Nanobody design notes: a carboxymuconolactone decarboxylase-like domain

The most distinctive feature of this site was a lysine on a target helix, a positive charge at the edge of a largely greasy surface. The target was a carboxymuconolactone decarboxylase-like domain-containing protein from Pseudomonadota, and the binder was a nanobody. Both the structures and the shifts in binding described here came from computation; nothing was measured.

Target sequence: MSRISPLSAPYPQDIQTAFDRIMGPGVPPLVLFSTLAKSERAWRKFMGGSLLDGSVLTLRQRELVINRVCARTGCEYEWGVHVLAFSKAAGLSREDIAETLRYPLNGTHWSADEAALLSTIDSLHDRATLSTAEFELAREHLNEEQILEVLMLAGFYRTVSYIANGLDLPLEKHAARFSAFNPG
Starting nanobody sequence: QVQLVESGGGSVQAGGSLRLSCVASGDISDFAILGWFRQAPGKEREGVAALSLIYDSTYYADSVKGRFTVSLDNAKNTVYLQMNSLKPEDTALYYCAARLELLFFSLDPKDFDYWGQGTQVTVSA

The two are predicted to dock like this:
Amino acid sequence: MSRISPLSAPYPQDIQTAFDRIMGPGVPPLVLFSTLAKSERAWRKFMGGSLLDGSVLTLRQRELVINRVCARTGCEYEWGVHVLAFSKAAGLSREDIAETLRYPLNGTHWSADEAALLSTIDSLHDRATLSTAEFELAREHLNEEQILEVLMLAGFYRTVSYIANGLDLPLEKHAARFSAFNPG
Amino acid sequence: QVQLVESGGGSVQAGGSLRLSCVASGDISDFAILGWFRQAPGKEREGVAALSLIYDSTYYADSVKGRFTVSLDNAKNTVYLQMNSLKPEDTALYYCAARLELLFFSLDPKDFDYWGQGTQVTVSA
Repeated sequence: MSRISPLSAPYPQDIQTAFDRIMGPGVPPLVLFSTLAKSERAWRKFMGGSLLDGSVLTLRQRELVINRVCARTGCEYEWGVHVLAFSKAAGLSREDIAETLRYPLNGTHWSADEAALLSTIDSLHDRATLSTAEFELAREHLNEEQILEVLMLAGFYRTVSYIANGLDLPLEKHAARFSAFNPG
Repeated sequence: QVQLVESGGGSVQAGGSLRLSCVASGDISDFAILGWFRQAPGKEREGVAALSLIYDSTYYADSVKGRFTVSLDNAKNTVYLQMNSLKPEDTALYYCAARLELLFFSLDPKDFDYWGQGTQVTVSA
């Protein structure tokens, strides 16, 4: 049960319009959205900070970063929504999705560039920084603009993890589950 | 290599009915949204109807609400557009389209990933 009750229908007109643009007419908003909508300021800052239009990373790179952040924070809510909403478009196989959950990383699954990307997220999760060697490894595969985007995505989805985990948001009905991809 | 193939177009008098079909070469359940678009001569392509495969919800343009119905047959890998009470202004080339992403709803053609070749619908006065 969510620790903050989500905003209920009927919604203020501007909120309903925003929900319709994200979900489509007649589709209920995600609990994350209706919870954030309890505060106009929280909602506005959340929507204004989105990096889902990121052109400097491929969709696959973006979703690997997001999925890994959520995997490392234990945020099944957001991991599951992103797997549902974007994995097919991002070209993530079922094996790719399962391997975002594995810690430590499976070095035989990921290409060198993707292993560098995912290990960057692990370093940020564990220590909130990169060593000189870790930064140089990332730079072998990513330019400066891309690294900035990776860092910003990691931070943004850690914030999302705090909201979803900290407020004990109920999982979305159709979202993917860790247990469906748990190697046992 | 996903392919979408429309059929069922033709000529009909105003007030008549047609059913368009769109057969997918891959598993149609792999898409998040299936949509029908149309383009009349000299006009831009516009969204007509869409089906969300996850939420089992439908959208219709105001100009076709109550007259058109979108439906899915998973077993035949086919999406249908039933068009009733047709009007001359419904005359257009009709396209089936598929979208992989679920969130950030849009009927903008640029947001759809796969397109059929189109089937002509002509409605006589």

Residues were numbered sequentially along each chain shown, so the nanobody numbers may differ from antibody schemes. The lysine was target Lys88. In the starting model, binder Asp30 in CDR1 formed a salt bridge with it, and Leu100 in CDR3 packed against it and Ala89. Further along CDR3, Glu101 lay against target Phe86 and Ala89, Leu102 against Leu84 and Ala85, and Leu103 against Met23, Ala85 and Phe86. Phe104 packed on Ile22, Leu52 and Phe86, and Phe105 on Gly24 and Pro25. Backbone hydrogen bonds tied Leu102 to Ala85, Phe104 to Ile22, and Phe105 to Arg21 and Ile22. From CDR2, Ile54 reached Leu84 and His174, Tyr55 reached Met23, Val27 and His174, and Tyr59 covered Pro25.

1. The first design carried Tyr55Asn in CDR2. After this replacement, the binder was predicted to bind much more loosely, so the parent stayed as it was. The parent's tyrosine packed on target Met23, Val27 and His174. The asparagine could not be placed reliably, so its own contacts were unknown. A likely reason for the loss was that asparagine is smaller and has no aromatic ring to cover those three residues.

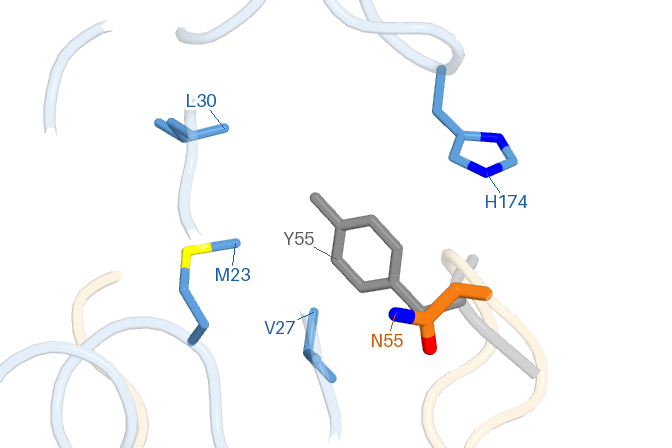
Tyr55Asn, with the old side chain in gray, the new one in orange and target Met23, Val27, Leu30 and His174 in blue, laid onto the parent's pose. Throughout, dashed lines are the polar contacts of just the one model drawn; a bond that most other predictions lack is treated as absent in the text.

2. The next design joined Tyr55Phe in CDR2 to Leu102Phe in CDR3. The double variant was predicted to bind far less strongly, and it was set aside. Tyr55 had its contacts with target Met23, Val27 and His174; Leu102 packed on Leu84 and Ala85 and shared a backbone hydrogen bond with Ala85. Neither phenylalanine was modelled with confidence. Phe55 kept an aromatic ring but lost the tyrosine hydroxyl, while Phe102 was bulkier than leucine. Either change could have done the harm, and this pair could not separate them.

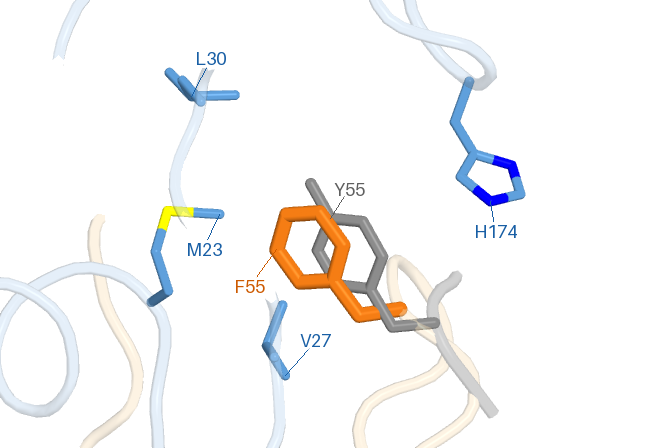
Tyr55Phe laid onto the parent's pose, near target Met23, Val27, Leu30 and His174.

3. Tyr55Ala was tried alone. Introduced into this binder, it was predicted to be a severe setback for binding, and the parent was kept. Alanine has only a methyl group to offer where tyrosine had packed on target Met23, Val27 and His174. The model gave no dependable position for the new residue, but the loss of side-chain size was a plausible cause.

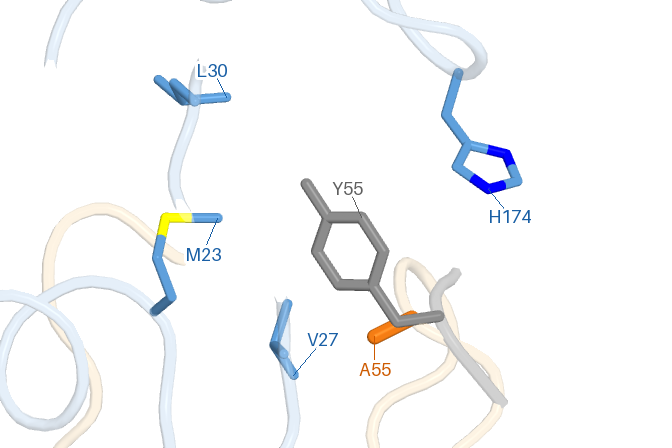
Tyr55Ala laid onto the parent's pose, with target Met23, Val27, Leu30 and His174.

4. This design changed Leu53Ile, also in CDR2. The predicted affinity conferred by the replacement exceeded that of the parent by a large margin, and Ile53 was carried forward. Neither the leucine nor the isoleucine held a steady contact with the target. The two side chains are equally greasy and differ only in where they branch. The contacts therefore left the gain unexplained.

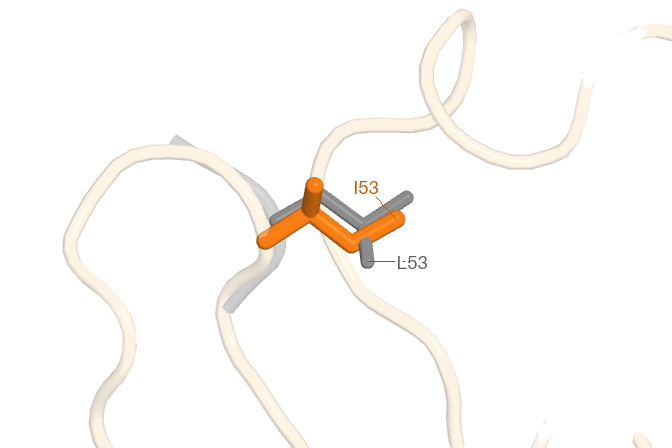
Leu53Ile in CDR2, where no target residue is close enough to be drawn.

5. Phe31Val was made in CDR1 of the new parent. Predicted affinity class for this replacement: badly compromised. The parent did not change. Phe31 had no steady contact with the target, and the valine could not be positioned with confidence. Valine is smaller and not aromatic, but with no target contact to lose, the interface did not account for the result.

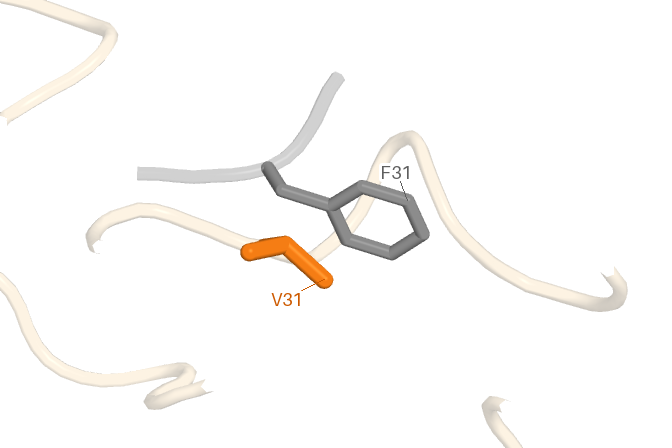
Phe31Val in CDR1, with no target residue close enough to be drawn.

6. Two replacements came together here, Tyr55Lys in CDR2 and Phe105Trp in CDR3. After them, the binder was expected to bind much more loosely, and neither was retained. Tyr55 had packed on target Met23, Val27 and His174. Phe105 had packed on Gly24 and Pro25, with a backbone hydrogen bond to Arg21. Both new residues lacked a trustworthy placement. Lysine brought a charge to a mostly greasy contact and tryptophan brought extra bulk, but the blame could not be divided between them.

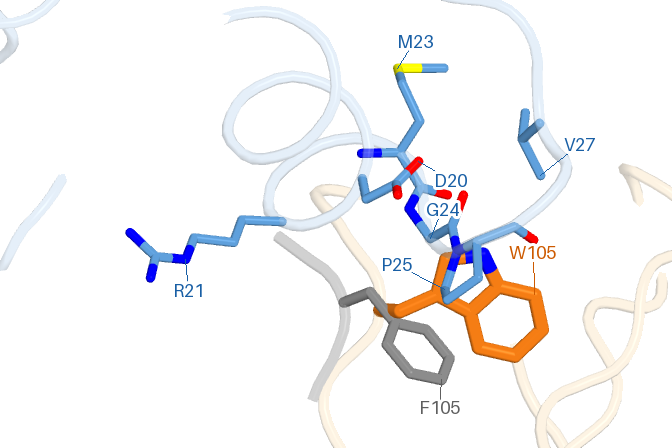
Phe105Trp laid onto the parent's pose, with target Asp20, Arg21, Met23, Gly24, Pro25 and Val27.

7. Ser29Asp in CDR1 was combined with Ser52Asn in CDR2. The double variant was predicted to bind more strongly, by a plain margin, and became the parent. Neither serine had touched the target steadily. Asp29 now made slight contact with target Lys88, and Asn52 did the same with Met23 and Val27. The backbone of Ile54 also gained a hydrogen bond to His174. A second negative charge near Lys88 may have helped, though the predicted gain belonged to the pair and could not be assigned to either member.

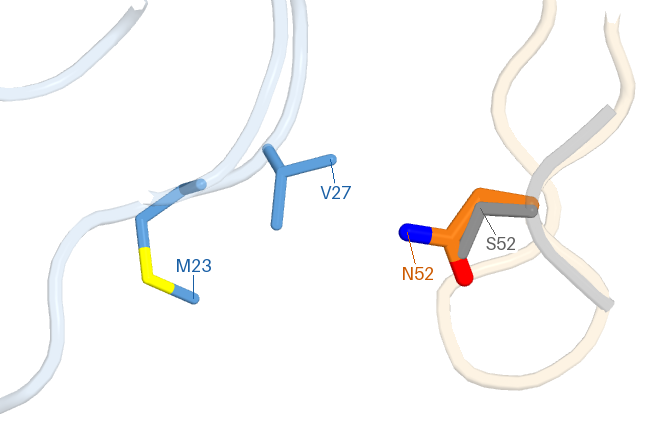
Ser52Asn in CDR2, beside target Met23 and Val27.

8. Leu102Ile was tested alone in CDR3. Introduced into this binder, it was predicted to be a severe setback for binding, so Leu102 remained. The isoleucine preserved the backbone hydrogen bond with target Ala85 and still packed on that residue, but contact with Leu84 disappeared. The hydrogen bond from the Ile54 backbone to His174 was lost too. Isoleucine is as greasy as leucine, so the difference in shape was the likelier reason.

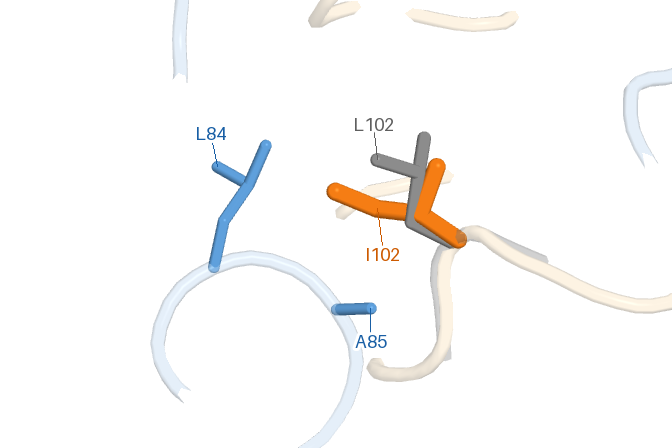
Leu102Ile in CDR3, beside target Leu84 and Ala85.

9. This design paired Tyr55Gly with Ser57Ala, both in CDR2. Its predicted affinity trailed that of the parent by a wide margin, and the pair was dropped. Tyr55 had packed on target Met23, Val27 and His174, while Ser57 only grazed Pro25, Gly26 and Val27. Neither replacement was placed with confidence. Glycine has no side chain with which to restore the tyrosine's contacts, which may have mattered more than the small change at 57, but the two were not tested apart here.

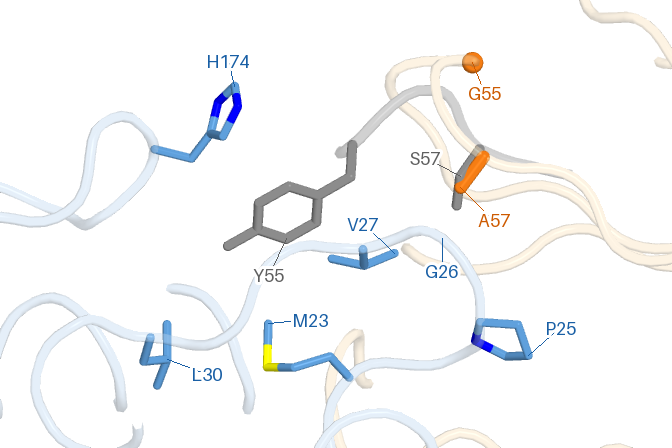
Tyr55Gly and Ser57Ala laid onto the parent's pose, with target Met23, Pro25, Gly26, Val27, Leu30 and His174.

10. Ser57Phe in CDR2 came with Leu102Ile in CDR3. Predicted affinity class for the pair: badly compromised. The parent stood. Phe57 turned a light touch into real packing on target Gly26 and Val27. Ile102, however, kept only its packing on Ala85, without the leucine's contact with Leu84 or its backbone hydrogen bond with Ala85. Leu102Ile had already been predicted harmful alone, so it probably contributed; the effect of Phe57 remained unclear.

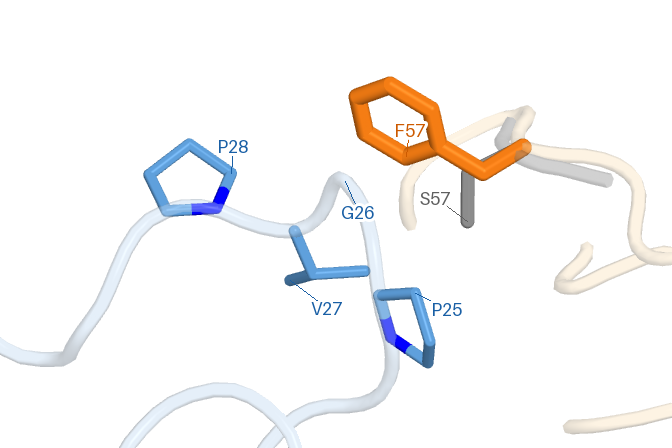
Ser57Phe in CDR2, with target Pro25, Gly26, Val27 and Pro28.

11. Tyr55Ile in CDR2 and Leu100Ile in CDR3 were introduced together. After these replacements, the binder was predicted to bind much more loosely, and the parent was unchanged. Tyr55 had packed on target Met23, Val27 and His174, and Leu100 on Lys88 and Ala89. The model could not settle either isoleucine. At 55, the replacement kept greasy character but lost the aromatic ring, a possible reason for the drop, although the change at 100 could also have contributed.

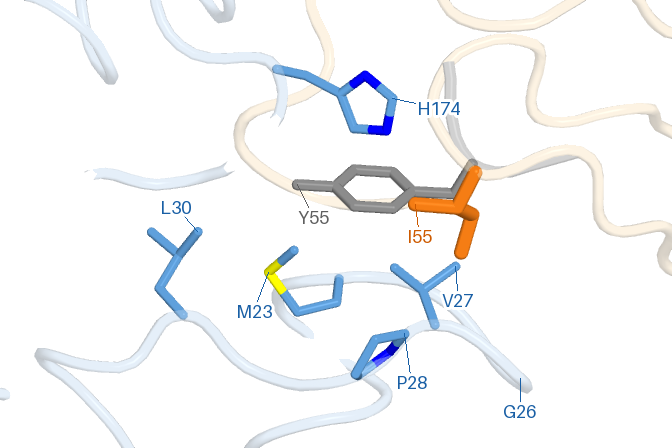
Tyr55Ile laid onto the parent's pose, with target Met23, Gly26, Val27, Pro28, Leu30 and His174.

12. Three replacements were combined: Asp30Glu in CDR1, with Leu102Phe and Phe104Asp in CDR3. The triple variant was predicted to bind far less strongly, and none of the three was kept. Asp30 had its salt bridge with target Lys88, Leu102 its contacts with Leu84 and Ala85, and Phe104 its packing on Ile22, Leu52 and Phe86 beside a backbone hydrogen bond with Ile22. No new side chain was confidently placed. Putting a charged aspartate among greasy residues was a likely source of trouble, but the three effects were not separated.

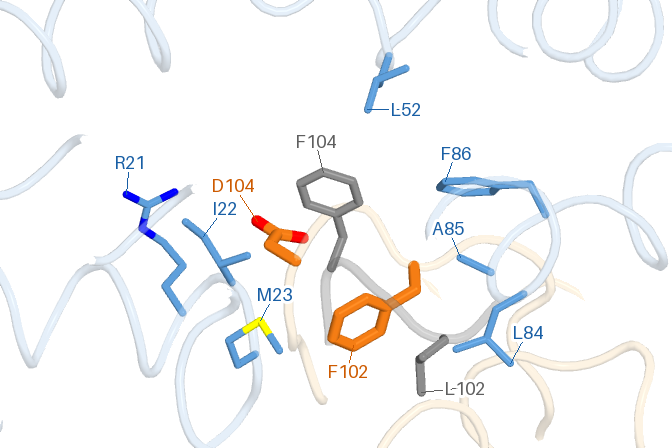
Phe104Asp and Leu102Phe in CDR3, with target Arg21, Ile22, Met23, Leu52, Leu84, Ala85 and Phe86.

13. Asp30Tyr in CDR1 was joined to Phe105Val in CDR3. Introduced into this binder, the pair was a predicted setback for binding, plain rather than extreme, and the parent remained. Tyr30 gave up the salt bridge with target Lys88, though its backbone made a hydrogen bond to that lysine. Val105 only brushed Arg21, where Phe105 had packed on Gly24 and Pro25 and formed backbone hydrogen bonds with Arg21 and Ile22. Loss of charge and loss of aromatic bulk were both plausible causes.

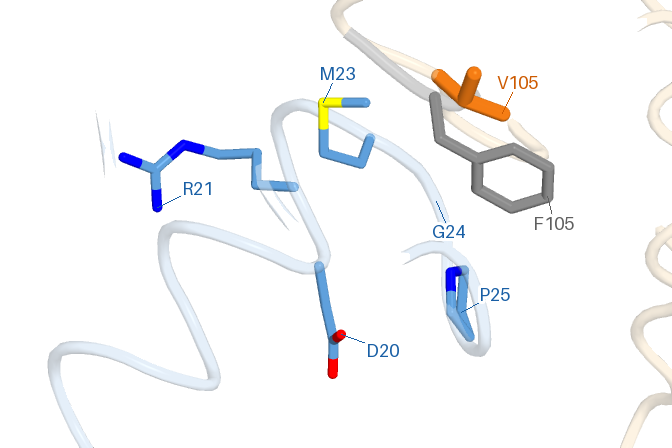
Phe105Val in CDR3, with target Asp20, Arg21, Met23, Gly24 and Pro25.

14. Phe105Met was tried by itself in CDR3. Its predicted affinity plainly trailed that of the parent, and Phe105 was retained. Methionine touched target Arg21 and Ile22 only lightly, without the phenylalanine's packing on Gly24 and Pro25 or its backbone hydrogen bonds. The Ile54 backbone also lost its hydrogen bond to His174. Methionine is greasy but not aromatic, which suggested that the ring itself was useful here.

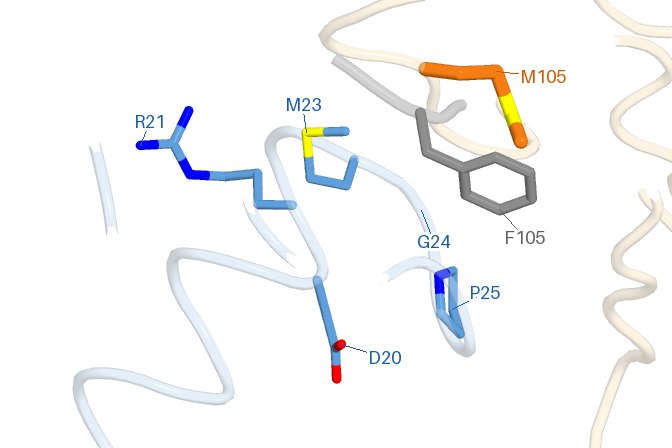
Phe105Met in CDR3, with target Asp20, Arg21, Met23, Gly24 and Pro25.

15. This design combined Phe31Val in CDR1, Ser57Ala in CDR2 and Asp108Lys in CDR3. Predicted affinity class for the trio: improved, by a plain margin. All three entered the parent. Positions 31 and 108 had no steady target contact before or after, and Ala57 kept the serine's light touch on target Pro25, Gly26 and Val27. Phe105 even lost its backbone hydrogen bond with Ile22. The contacts gave no reason for the predicted gain, nor did they show which replacement supplied it.

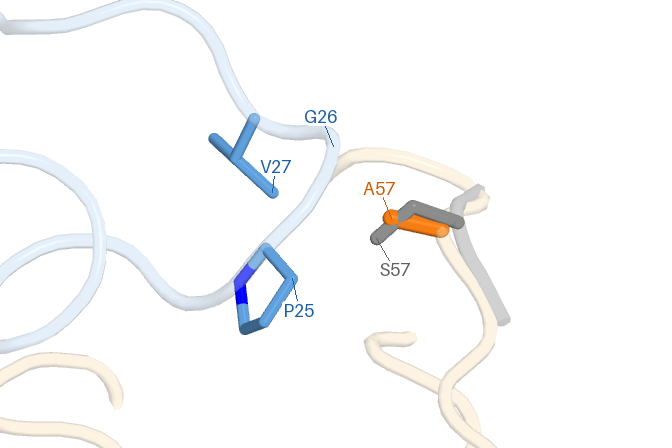
Ser57Ala in CDR2, with target Pro25, Gly26 and Val27.

16. Asp29Ser in CDR1 was made with Glu101Ile and Lys108Asp in CDR3, the first and last restoring the original residues. After these replacements, the binder was predicted to bind much more loosely, and the parent was left alone. Asp29 had lightly touched target Lys88, Glu101 had packed on Phe86 and Ala89, and Lys108 had no steady contact. None of the new residues was placed reliably. Isoleucine removed the charge at 101, but the drop could not be pinned on that change alone.

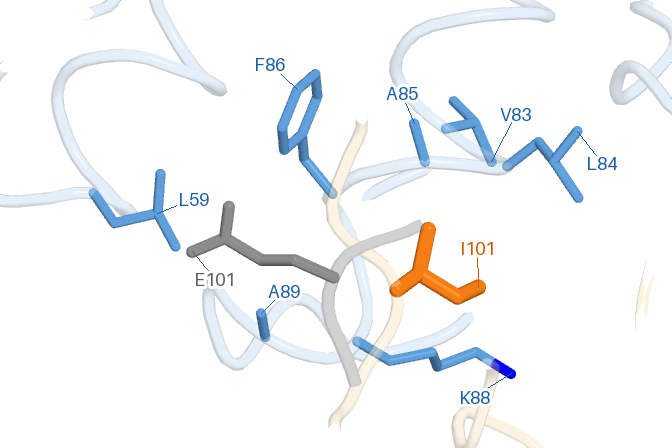
Glu101Ile laid onto the parent's pose, with target Leu59, Val83, Leu84, Ala85, Phe86, Lys88 and Ala89.

17. Leu100Arg was introduced alone in CDR3. The variant was predicted to bind about as strongly as the parent, and it was not carried forward. Arginine still packed on target Lys88 and Ala89, and its side chain added a hydrogen bond to the backbone of Lys88. Leu103 gained packing on Ile22, while Ile54 lost its contact with Leu84. The added bond may have been offset by placing a second positive charge beside the lysine.

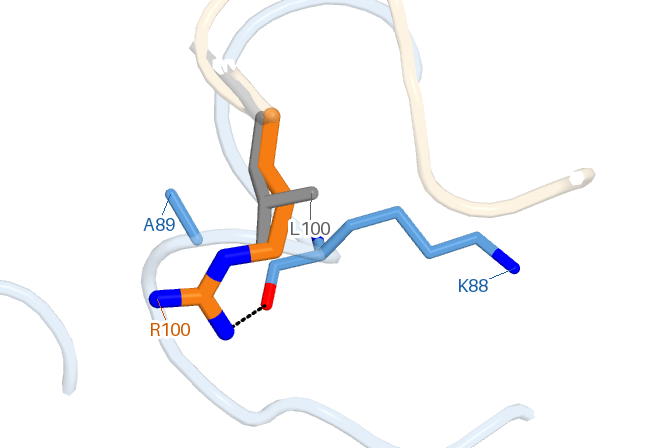
Leu100Arg in CDR3, beside target Lys88 and Ala89.

The best design overall was therefore the parent from paragraph 15, with Ser29Asp, Phe31Val, Ser52Asn, Leu53Ile, Ser57Ala and Asp108Lys. It was predicted to bind far more strongly than the starting nanobody, while its main contacts stayed largely the same.

Final nanobody sequence: QVQLVESGGGSVQAGGSLRLSCVASGDIDDVAILGWFRQAPGKEREGVAALNIIYDATYYADSVKGRFTVSLDNAKNTVYLQMNSLKPEDTALYYCAARLELLFFSLKPKDFDYWGQGTQVTVSA

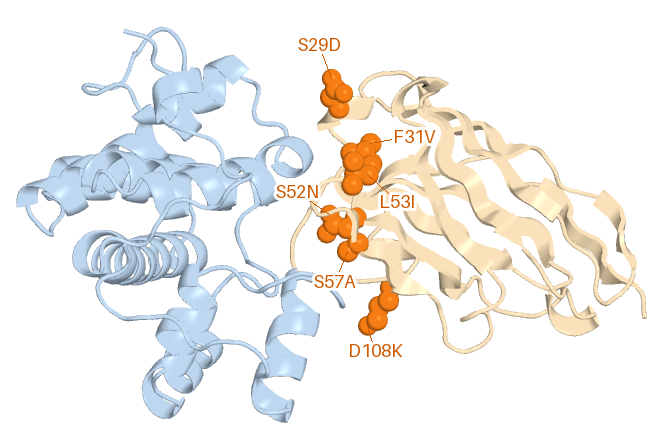
The whole final complex, with the target in pale blue, the binder in pale orange and the side chains that differ from the start as orange spheres.

What this target wanted from a binder

The predictions favored keeping the main contact residues and making changes around them. Tyr55 was the clearest case: asparagine and alanine were each predicted to fail badly alone, and phenylalanine, lysine, glycine and isoleucine all appeared in poorly ranked combinations. An aromatic side chain with its hydroxyl was the safest choice against target Met23, Val27 and His174, though the hydroxyl's own value was never isolated.

In CDR3, Leu102 suited target Leu84 and Ala85, and even isoleucine was predicted to be costly. Phe105 was favored over methionine at Gly24 and Pro25; valine and tryptophan also fared poorly, but only alongside other changes. Position 100 was more forgiving, since arginine was predicted to roughly match leucine. Phe104 was best left greasy and aromatic, and Glu101 left in place, although the evidence at both came only from combinations.

Near target Lys88, negative charge looked sensible. Asp30 held the salt bridge, and Asp29 arrived in a favorable pair, but neither effect was tested alone. Positions with little or no target contact still mattered: Leu53Ile brought a large predicted gain, and Phe31Val was predicted to be harmful alone in an earlier parent yet was part of a later improvement. Such positions were worth testing again as the parent changed. The changes the predictions advised against were those that stripped the ring from 55 or 105, reshaped Leu102, or placed a charge in the greasy center of the interface.